A nanobody against bacterial thymidylate synthase

The nanobody covers a patch near the C-terminal end of the thymidylate synthase sequence, made of two helical stretches and the loop that follows them. The surface mixes nonpolar side chains, including a tryptophan, with charged and polar ones.

Target sequence: MQITHLLEYTSRTQLRQWLAENHQTAKECWVTVNRSKQPRTDCIPYVEAVEEALCFGWIDSTVKRLPDGRCAQRLSPRRKSSHWTDLNLQRCRSLAERGLMTEAGWQAMPE

Starting nanobody: QVQLVESGGGLVQAGGSLRLSCVVSGSYSKKYISGWYRQAPGKQRELVAAIGPFDLTKYVDSVKGRFTISKDNAKKTVYLQMNSLKPEDTADYFCNLRSLVNRDLDVWGQGTQVTVSS

Predicted structure:
């Protein structure tokens, strides 16, 4: 699987803006994330990227390691039949409590 | 069509308790936000409490610790338990239902009067 649109963002706000503009029309994106325990300022913490994806009815999947130690995280729209993990449901509850969920995120939630 | 019917209002002494009920006719979804609002004479309608998905709740500061919102999805009913009532709680209480996934859905009941005497 080739990386087609690598978003080299450093804050979740940048990713949130991209999702707000593109979540209905784009088939995927790749975003640079930090999956290690050591802080980085040149990419988004992995959990924050997952949280923003959930807010718009998207989900994380394939990850690729980059030569500089960052990861390229693939995000894409959830399929209607996708399984929900307890962890992602807990994340959605937290996002809802924080007022971050969008209509698209709610639409993707199970009934 | 969705309709809301409130009940449980009345006259009560200060310090007393009442339980309001709001029965939803028609479709009911876990993706709805249900709420209780109140309006005293000469004042604007204000949010009292709301309950949404994950049973997440919100209360106006003046009722925290005294009022509890809850719901029973099987009965399509939203409740407001009002304890330690004060004269300033006197108002018409209205049930509201909104959808998180359909902004055109915004439905009100007819209201039920709560009067708290000193």

Residues are numbered sequentially along each chain, not by an antibody scheme. At the start, the binder's CDR1 meets the target's loop through K30 and K31. In CDR2, P53, F54 and L56 lie against target residues C92, R93, A96, E97 and W106, while L100 and V101 of CDR3 cover target W106 and Q107.

All structures and binding outcomes here come from computer prediction, and none has been measured. Each candidate is built on and compared with the baseline, the best design so far.

Candidate 1. What does K30→L/L56→G/L100→V/R103→K do? Prediction: it ranks far lower and is dropped. No reliable pose emerges. In the baseline, binder L56 rests on target A96 and E97, and binder L100 on target W106. Shrinking both leucines could strip away nonpolar contact, but the changes at K30 and R103 may also contribute.

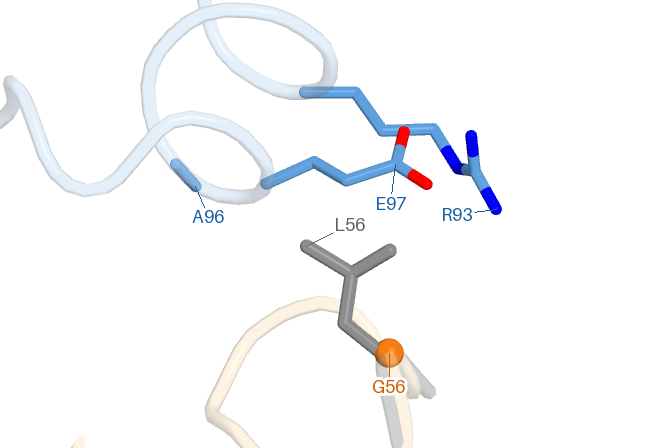
L56→G laid onto the earlier pose near target R93, A96 and E97, with the old side chain gray, the new one orange and target residues blue. Only one of the repeated predictions is pictured each time, with dashes for its possible hydrogen bonds; some don't hold up in repeat predictions, and the text doesn't count them.

Candidate 2. How does K30→S/G52→Q fare? Prediction: it outperforms the baseline in silico and replaces it. In CDR2, G52 has no steady contact, whereas Q52 hydrogen-bonds to the backbone of target A96. In CDR1, S30 only grazes target E111, which K30 lay against. The new bond is a plausible source of the gain, though neither mutation is tested alone.

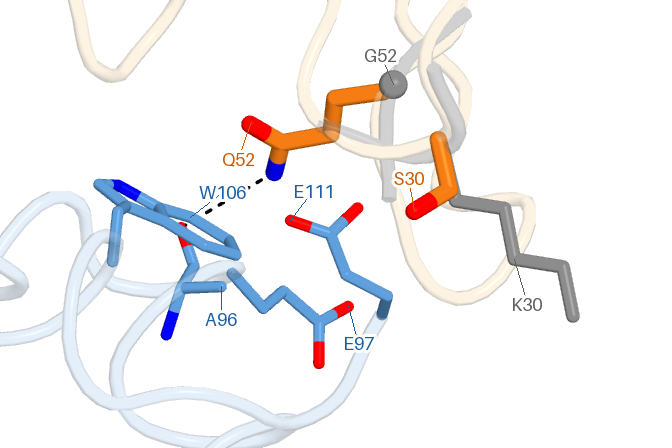
K30→S/G52→Q with target A96, E97, W106 and E111.

Candidate 3. What follows from F54→Y/R103→T? Prediction: affinity is computed to be much lower, and the baseline stays. The model cannot place this binder with confidence. Its F54 normally nestles among target C92, R93, A96 and W106, where an added hydroxyl may fit poorly. Threonine also cannot keep the salt bridge that binder R103 makes with target E103 in the baseline. Either could be responsible.

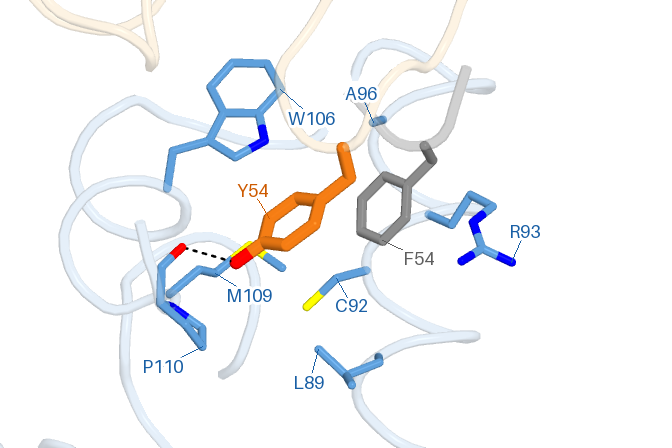
F54→Y among target C92, R93, A96, W106 and M109.

Candidate 4. Where does S29→L/K31→R/F54→I/L100→A rank? Prediction: far below the baseline, so it is discarded. Its pose is uncertain. Binder S29 only brushes target E111, but K31 forms a salt bridge with it and hydrogen-bonds to the backbone of target W106, Q107 and M109. Reshaping that lysine while shrinking F54 and L100, both on target W106, disturbs too much to identify one cause.

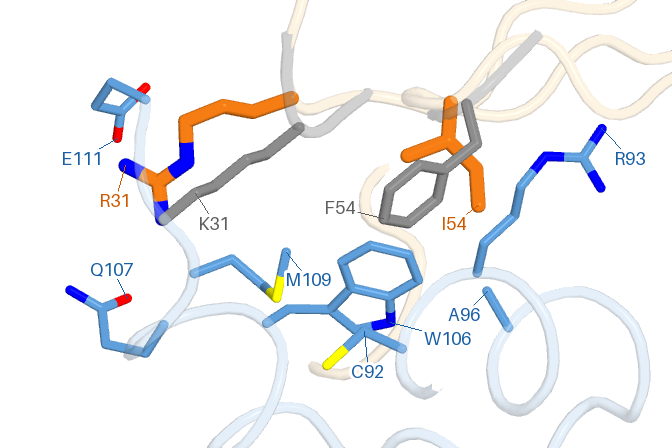
F54→I and K31→R laid onto the earlier pose near target A96, W106, M109 and E111.

Candidate 5. What about K31→N/P53→M/L56→K/V101→K? Prediction: it underperforms badly in silico and is set aside. No dependable complex is found. Asparagine lacks the reach and charge of binder K31, and methionine replaces the rigid proline on target W106. The new lysines put charge where binder L56 lay along target R93, A96 and E97, and V101 along W106 and Q107. Any of these might hurt.

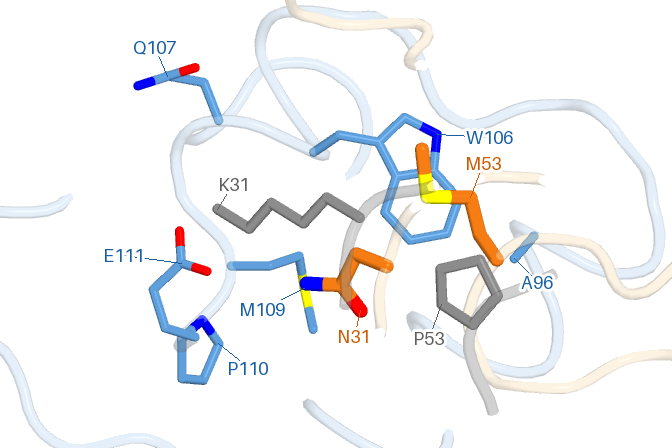
K31→N and P53→M laid onto the earlier pose near target W106, Q107, M109 and E111.

Candidate 6. What is the effect of V101→I? Prediction: the ranking is essentially unchanged, and the baseline keeps valine. Both side chains sit against target W106 and Q107 from CDR3. Isoleucine is similarly branched and nonpolar, and its extra carbon seems to fit without adding much.

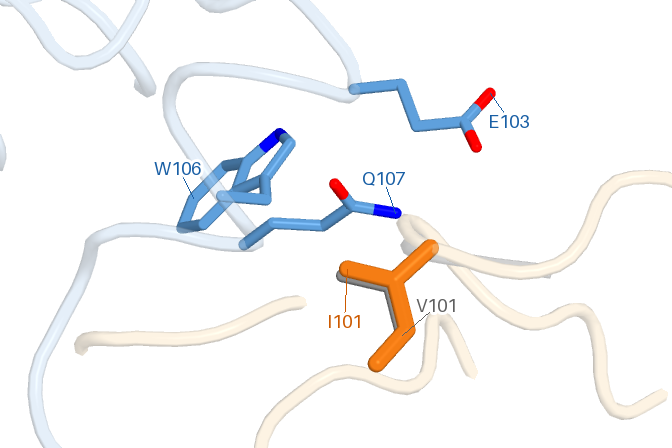
V101→I beside target E103, W106 and Q107.

Candidate 7. How does L56→I/V101→R compare? Prediction: it ranks much lower and is not kept. The binder has no trustworthy placement. Arginine brings a long, charged side chain to the spot where valine meets target W106 and Q107. Isoleucine branches closer to the backbone than leucine and may sit differently on target R93, A96 and E97. The two effects cannot be separated.

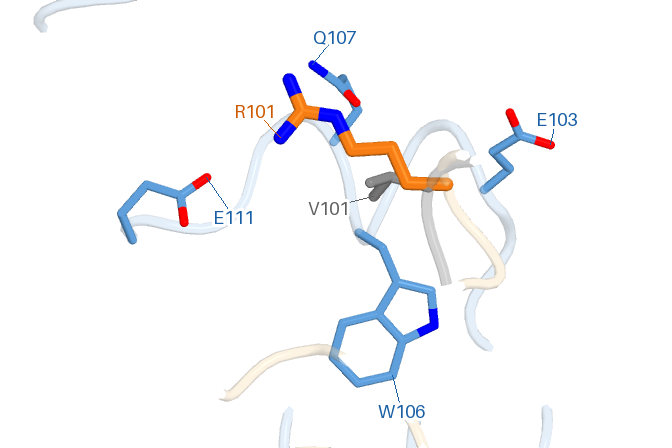
V101→R laid onto the earlier pose near target E103, W106, Q107 and E111.

Candidate 8. What happens with P53→I/F54→N? Prediction: modelled affinity is far lower, so both mutations are dropped. The pose is unresolved. These CDR2 neighbours both touch target W106 in the baseline. Losing proline may loosen the loop, and a small polar asparagine is probably a poor substitute for a ring that also reaches target C92, R93 and A96.

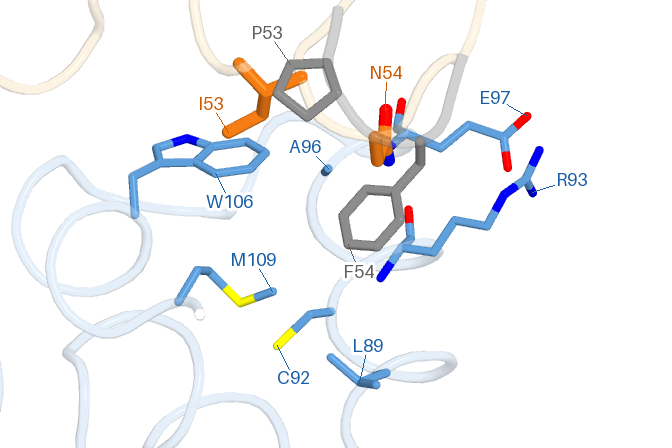
F54→N and P53→I laid onto the earlier pose near target C92, R93, A96 and W106.

Candidate 9. What does S34→A do? Prediction: it ranks higher and becomes the baseline. Neither serine nor alanine at this CDR1 position makes steady contact with the target, so contacts do not explain the gain. Removing the hydroxyl might help the binder's own packing.

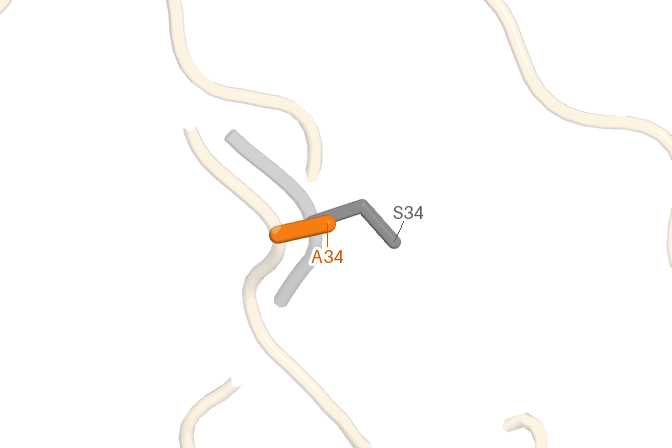
S34→A, with no target residue close enough to be drawn.

Candidate 10. How does V101→I fare on this baseline? Prediction: the two designs rank about level, and valine stays. Isoleucine again keeps the contacts with target W106 and Q107, suggesting that either small branched side chain suits this spot.

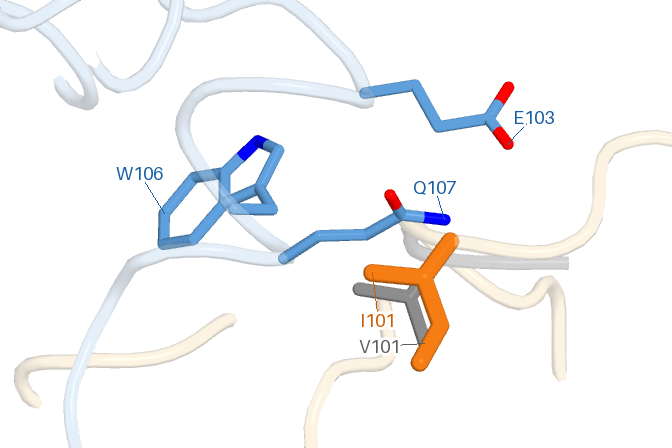
V101→I with target E103, W106 and Q107.

Candidate 11. What comes of Q52→M/F54→L/L56→Q/V101→N? Prediction: it underperforms by a wide margin in silico and is discarded. No convincing pose forms. Binder Q52 only skims target A96, E97 and W106 in this baseline. The other mutations remove the aromatic ring at 54 and put polar amides where L56 and V101 lie against the target's helices. Lost nonpolar contact is a reasonable but unproven explanation.

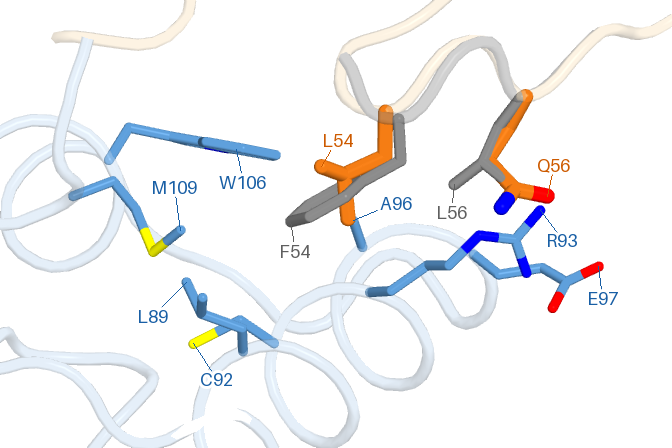
F54→L and L56→Q laid onto the earlier pose near target R93, A96, E97 and W106.

Candidate 12. Where does L100→H rank? Prediction: lower than the baseline, which keeps leucine. Histidine still lies against target W106 and adds a hydrogen bond to it, while binder F54 gains a backbone hydrogen bond with target R93. More bonds need not mean a better design. Leucine may match the tryptophan's surface better, and burying a polar ring costs it contact with water.

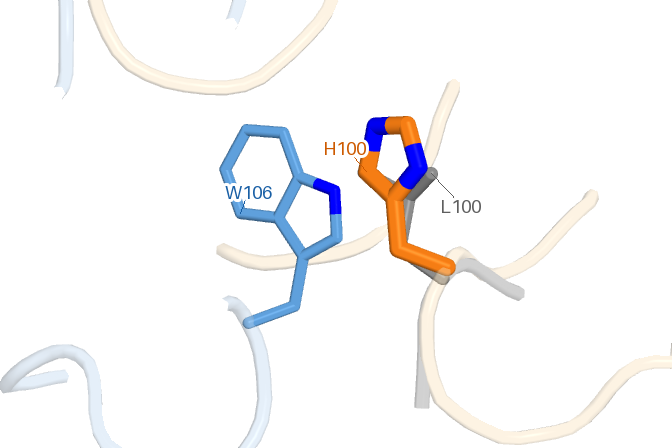
L100→H beside target W106.

Candidate 13. What is the result of V101→A/R103→Y? Prediction: computed affinity is much lower, and the baseline stands. The model settles on no reliable arrangement. Alanine offers less surface to target W106 and Q107, and tyrosine cannot form a salt bridge with target E103. Both CDR3 changes could matter.

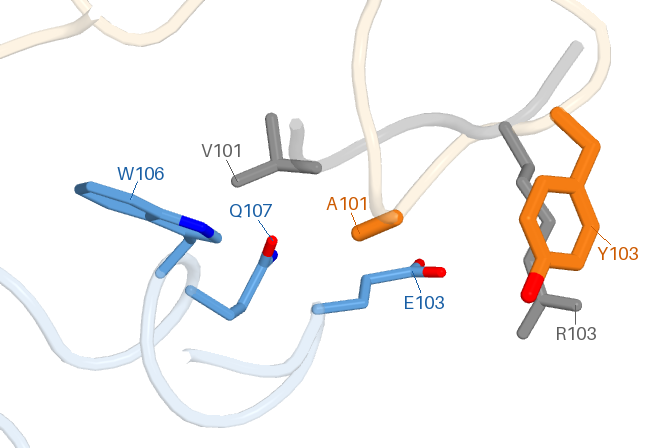
V101→A/R103→Y laid onto the earlier pose near target E103, W106 and Q107.

Candidate 14. How does Y28→V compare? Prediction: it performs about the same in silico and is not adopted. This CDR1 position has no steady target contact with either side chain, which may be why its ring is dispensable.

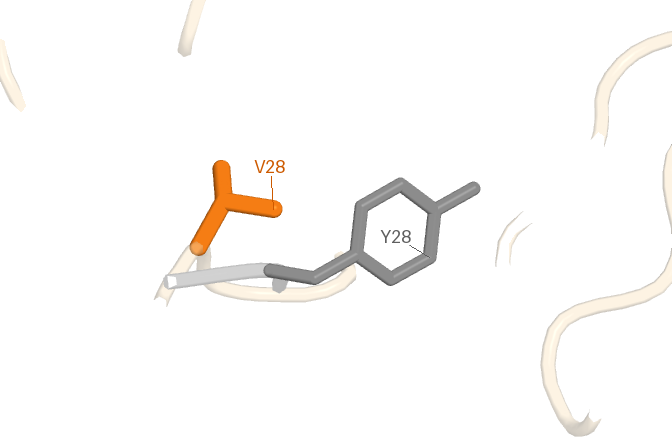
Y28→V, with no target residue near enough to be shown.

Candidate 15. What does K31→R do on its own? Prediction: it ranks far lower, so lysine stays. Despite the conserved charge, no credible pose remains. In this baseline, binder K31 hydrogen-bonds to the backbone of target W106 and M109 and pairs with target E111. Lysine's compact tip probably fits among those backbone oxygens in a way that arginine's broad, flat group cannot. This mutation might also have been enough to sink candidate 4.

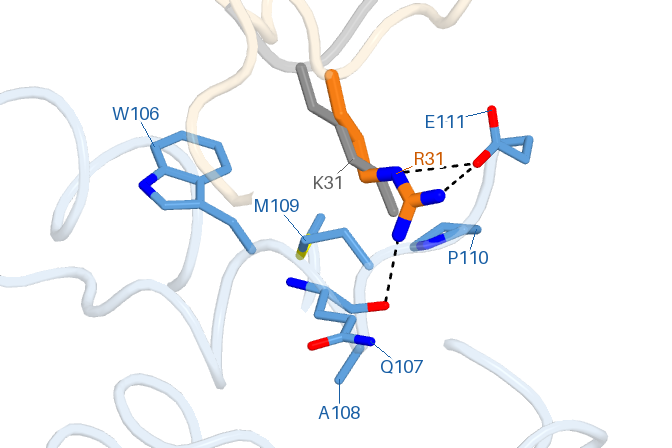
K31→R near target W106, Q107, M109 and E111.

Candidate 16. What about F54→T/V101→I? Prediction: it underperforms sharply in silico and is dropped. Its placement is uncertain. Because V101→I alone is neutral on this baseline, F54→T is the likely cause. Threonine is presumably too small and polar to span target C92, R93, A96 and W106 as phenylalanine does.

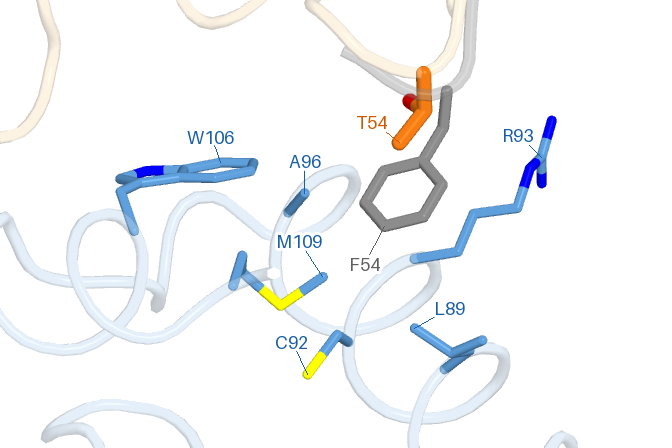
F54→T laid onto the earlier pose among target C92, R93, A96 and W106.

Candidate 17. How does S30→Y/V101→Y fare? Prediction: affinity is modelled as far lower, and neither tyrosine is kept. Binder Y30 trades serine's hydrogen bond with target E111 for one to the backbone of P110, and lies against both residues. Binder Y101 reaches target E103 as well as W106 and Q107. Meanwhile, binder K31 loses its packing against target M109, and binder F54 loses target C92. The bulky rings may push the binder out of its close fit.

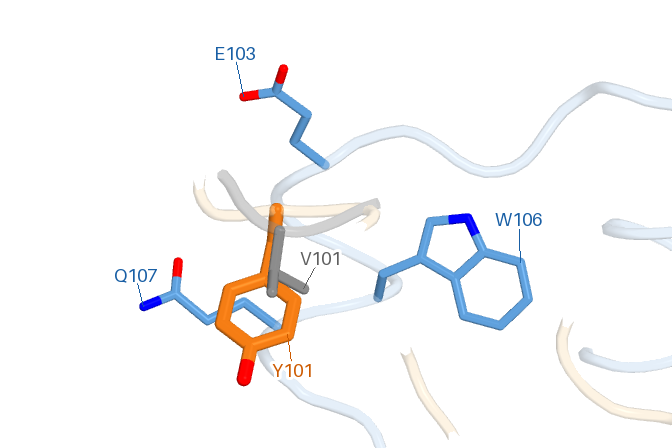
V101→Y beside target E103, W106 and Q107.

Candidate 18. What follows from V101→A/R103→W? Prediction: it ranks lower, and the baseline holds. Binder A101 still touches target W106 and Q107, adding a backbone hydrogen bond with Q107. Binder W103 lies against target T102 and E103, with a backbone hydrogen bond to E103, and binder F54 gains one with target R93. These may not repay the lost salt bridge and the smaller side chain at 101. The setback is milder than in candidate 13, which differs only in having tyrosine at 103.

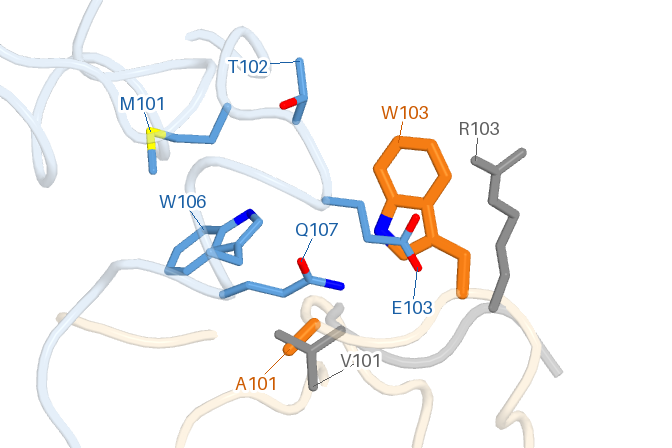
V101→A/R103→W with target T102, E103, W106 and Q107.

Candidate 19. What is the effect of Y28→V/I33→V/R98→K/V101→I? Prediction: it outperforms the baseline in silico and takes its place. Binder I101 keeps valine's contacts with target W106 and Q107, and the other positions make no steady target contact before or after. Contacts therefore leave the gain unexplained. Y28→V and V101→I are each neutral alone, so I33→V, R98→K or the combination may be adjusting the binder's loops.

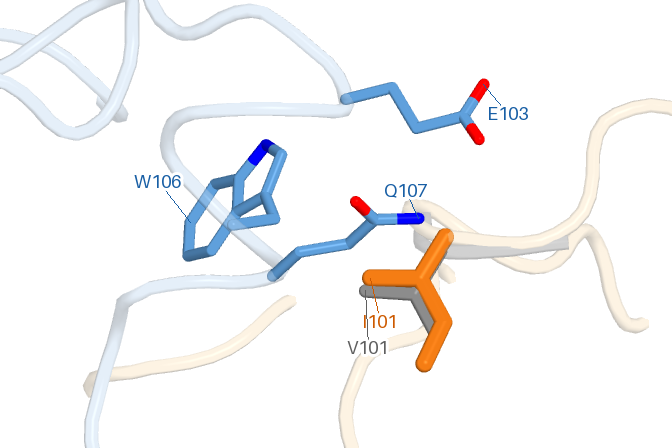
V101→I next to target E103, W106 and Q107.

Candidate 19 is the best design overall. It ranks far higher than the start, has a confidently predicted interface, and carries Y28→V/K30→S/I33→V/S34→A/G52→Q/R98→K/V101→I.

Final nanobody: QVQLVESGGGLVQAGGSLRLSCVVSGSVSSKYVAGWYRQAPGKQRELVAAIQPFDLTKYVDSVKGRFTISKDNAKKTVYLQMNSLKPEDTADYFCNLKSLINRDLDVWGQGTQVTVSS

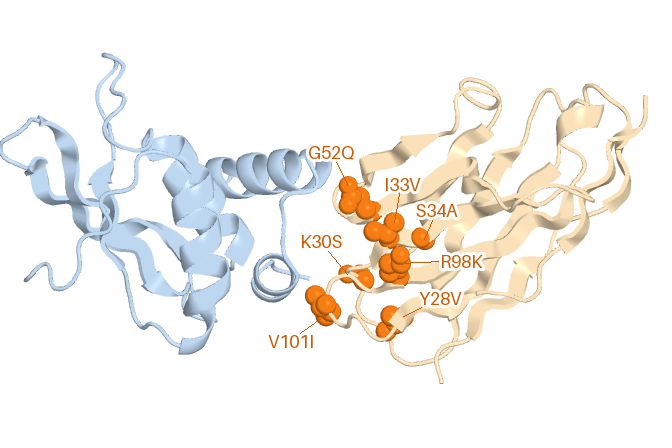
The whole final complex, with the target pale blue, the binder pale orange and the side chains that differ from the start as orange spheres.

The predictions favor a binder that surrounds target W106 with close-fitting, mostly nonpolar side chains: P53, F54, L100 and valine or isoleucine at 101. Binder F54 also spans target C92, R93, A96 and M109, while binder L56 covers target R93, A96 and E97. Around this core they favor lysine at 31, hydrogen-bonded to the backbone of target W106, Q107 and M109; glutamine at 52, reaching the backbone of target A96; and arginine at 103, paired with target E103. Alanine at 34 helps without steady contact.

The clearest things to avoid are arginine at 31, histidine at 100 and threonine at 54. Every other replacement tried at 53, 54, 56 or 103, and every polar or bulky one at 101, also ranks lower, though only in combination with other mutations. On this surface, the predictions favor preserving the snug fit over adding hydrogen bonds at its expense.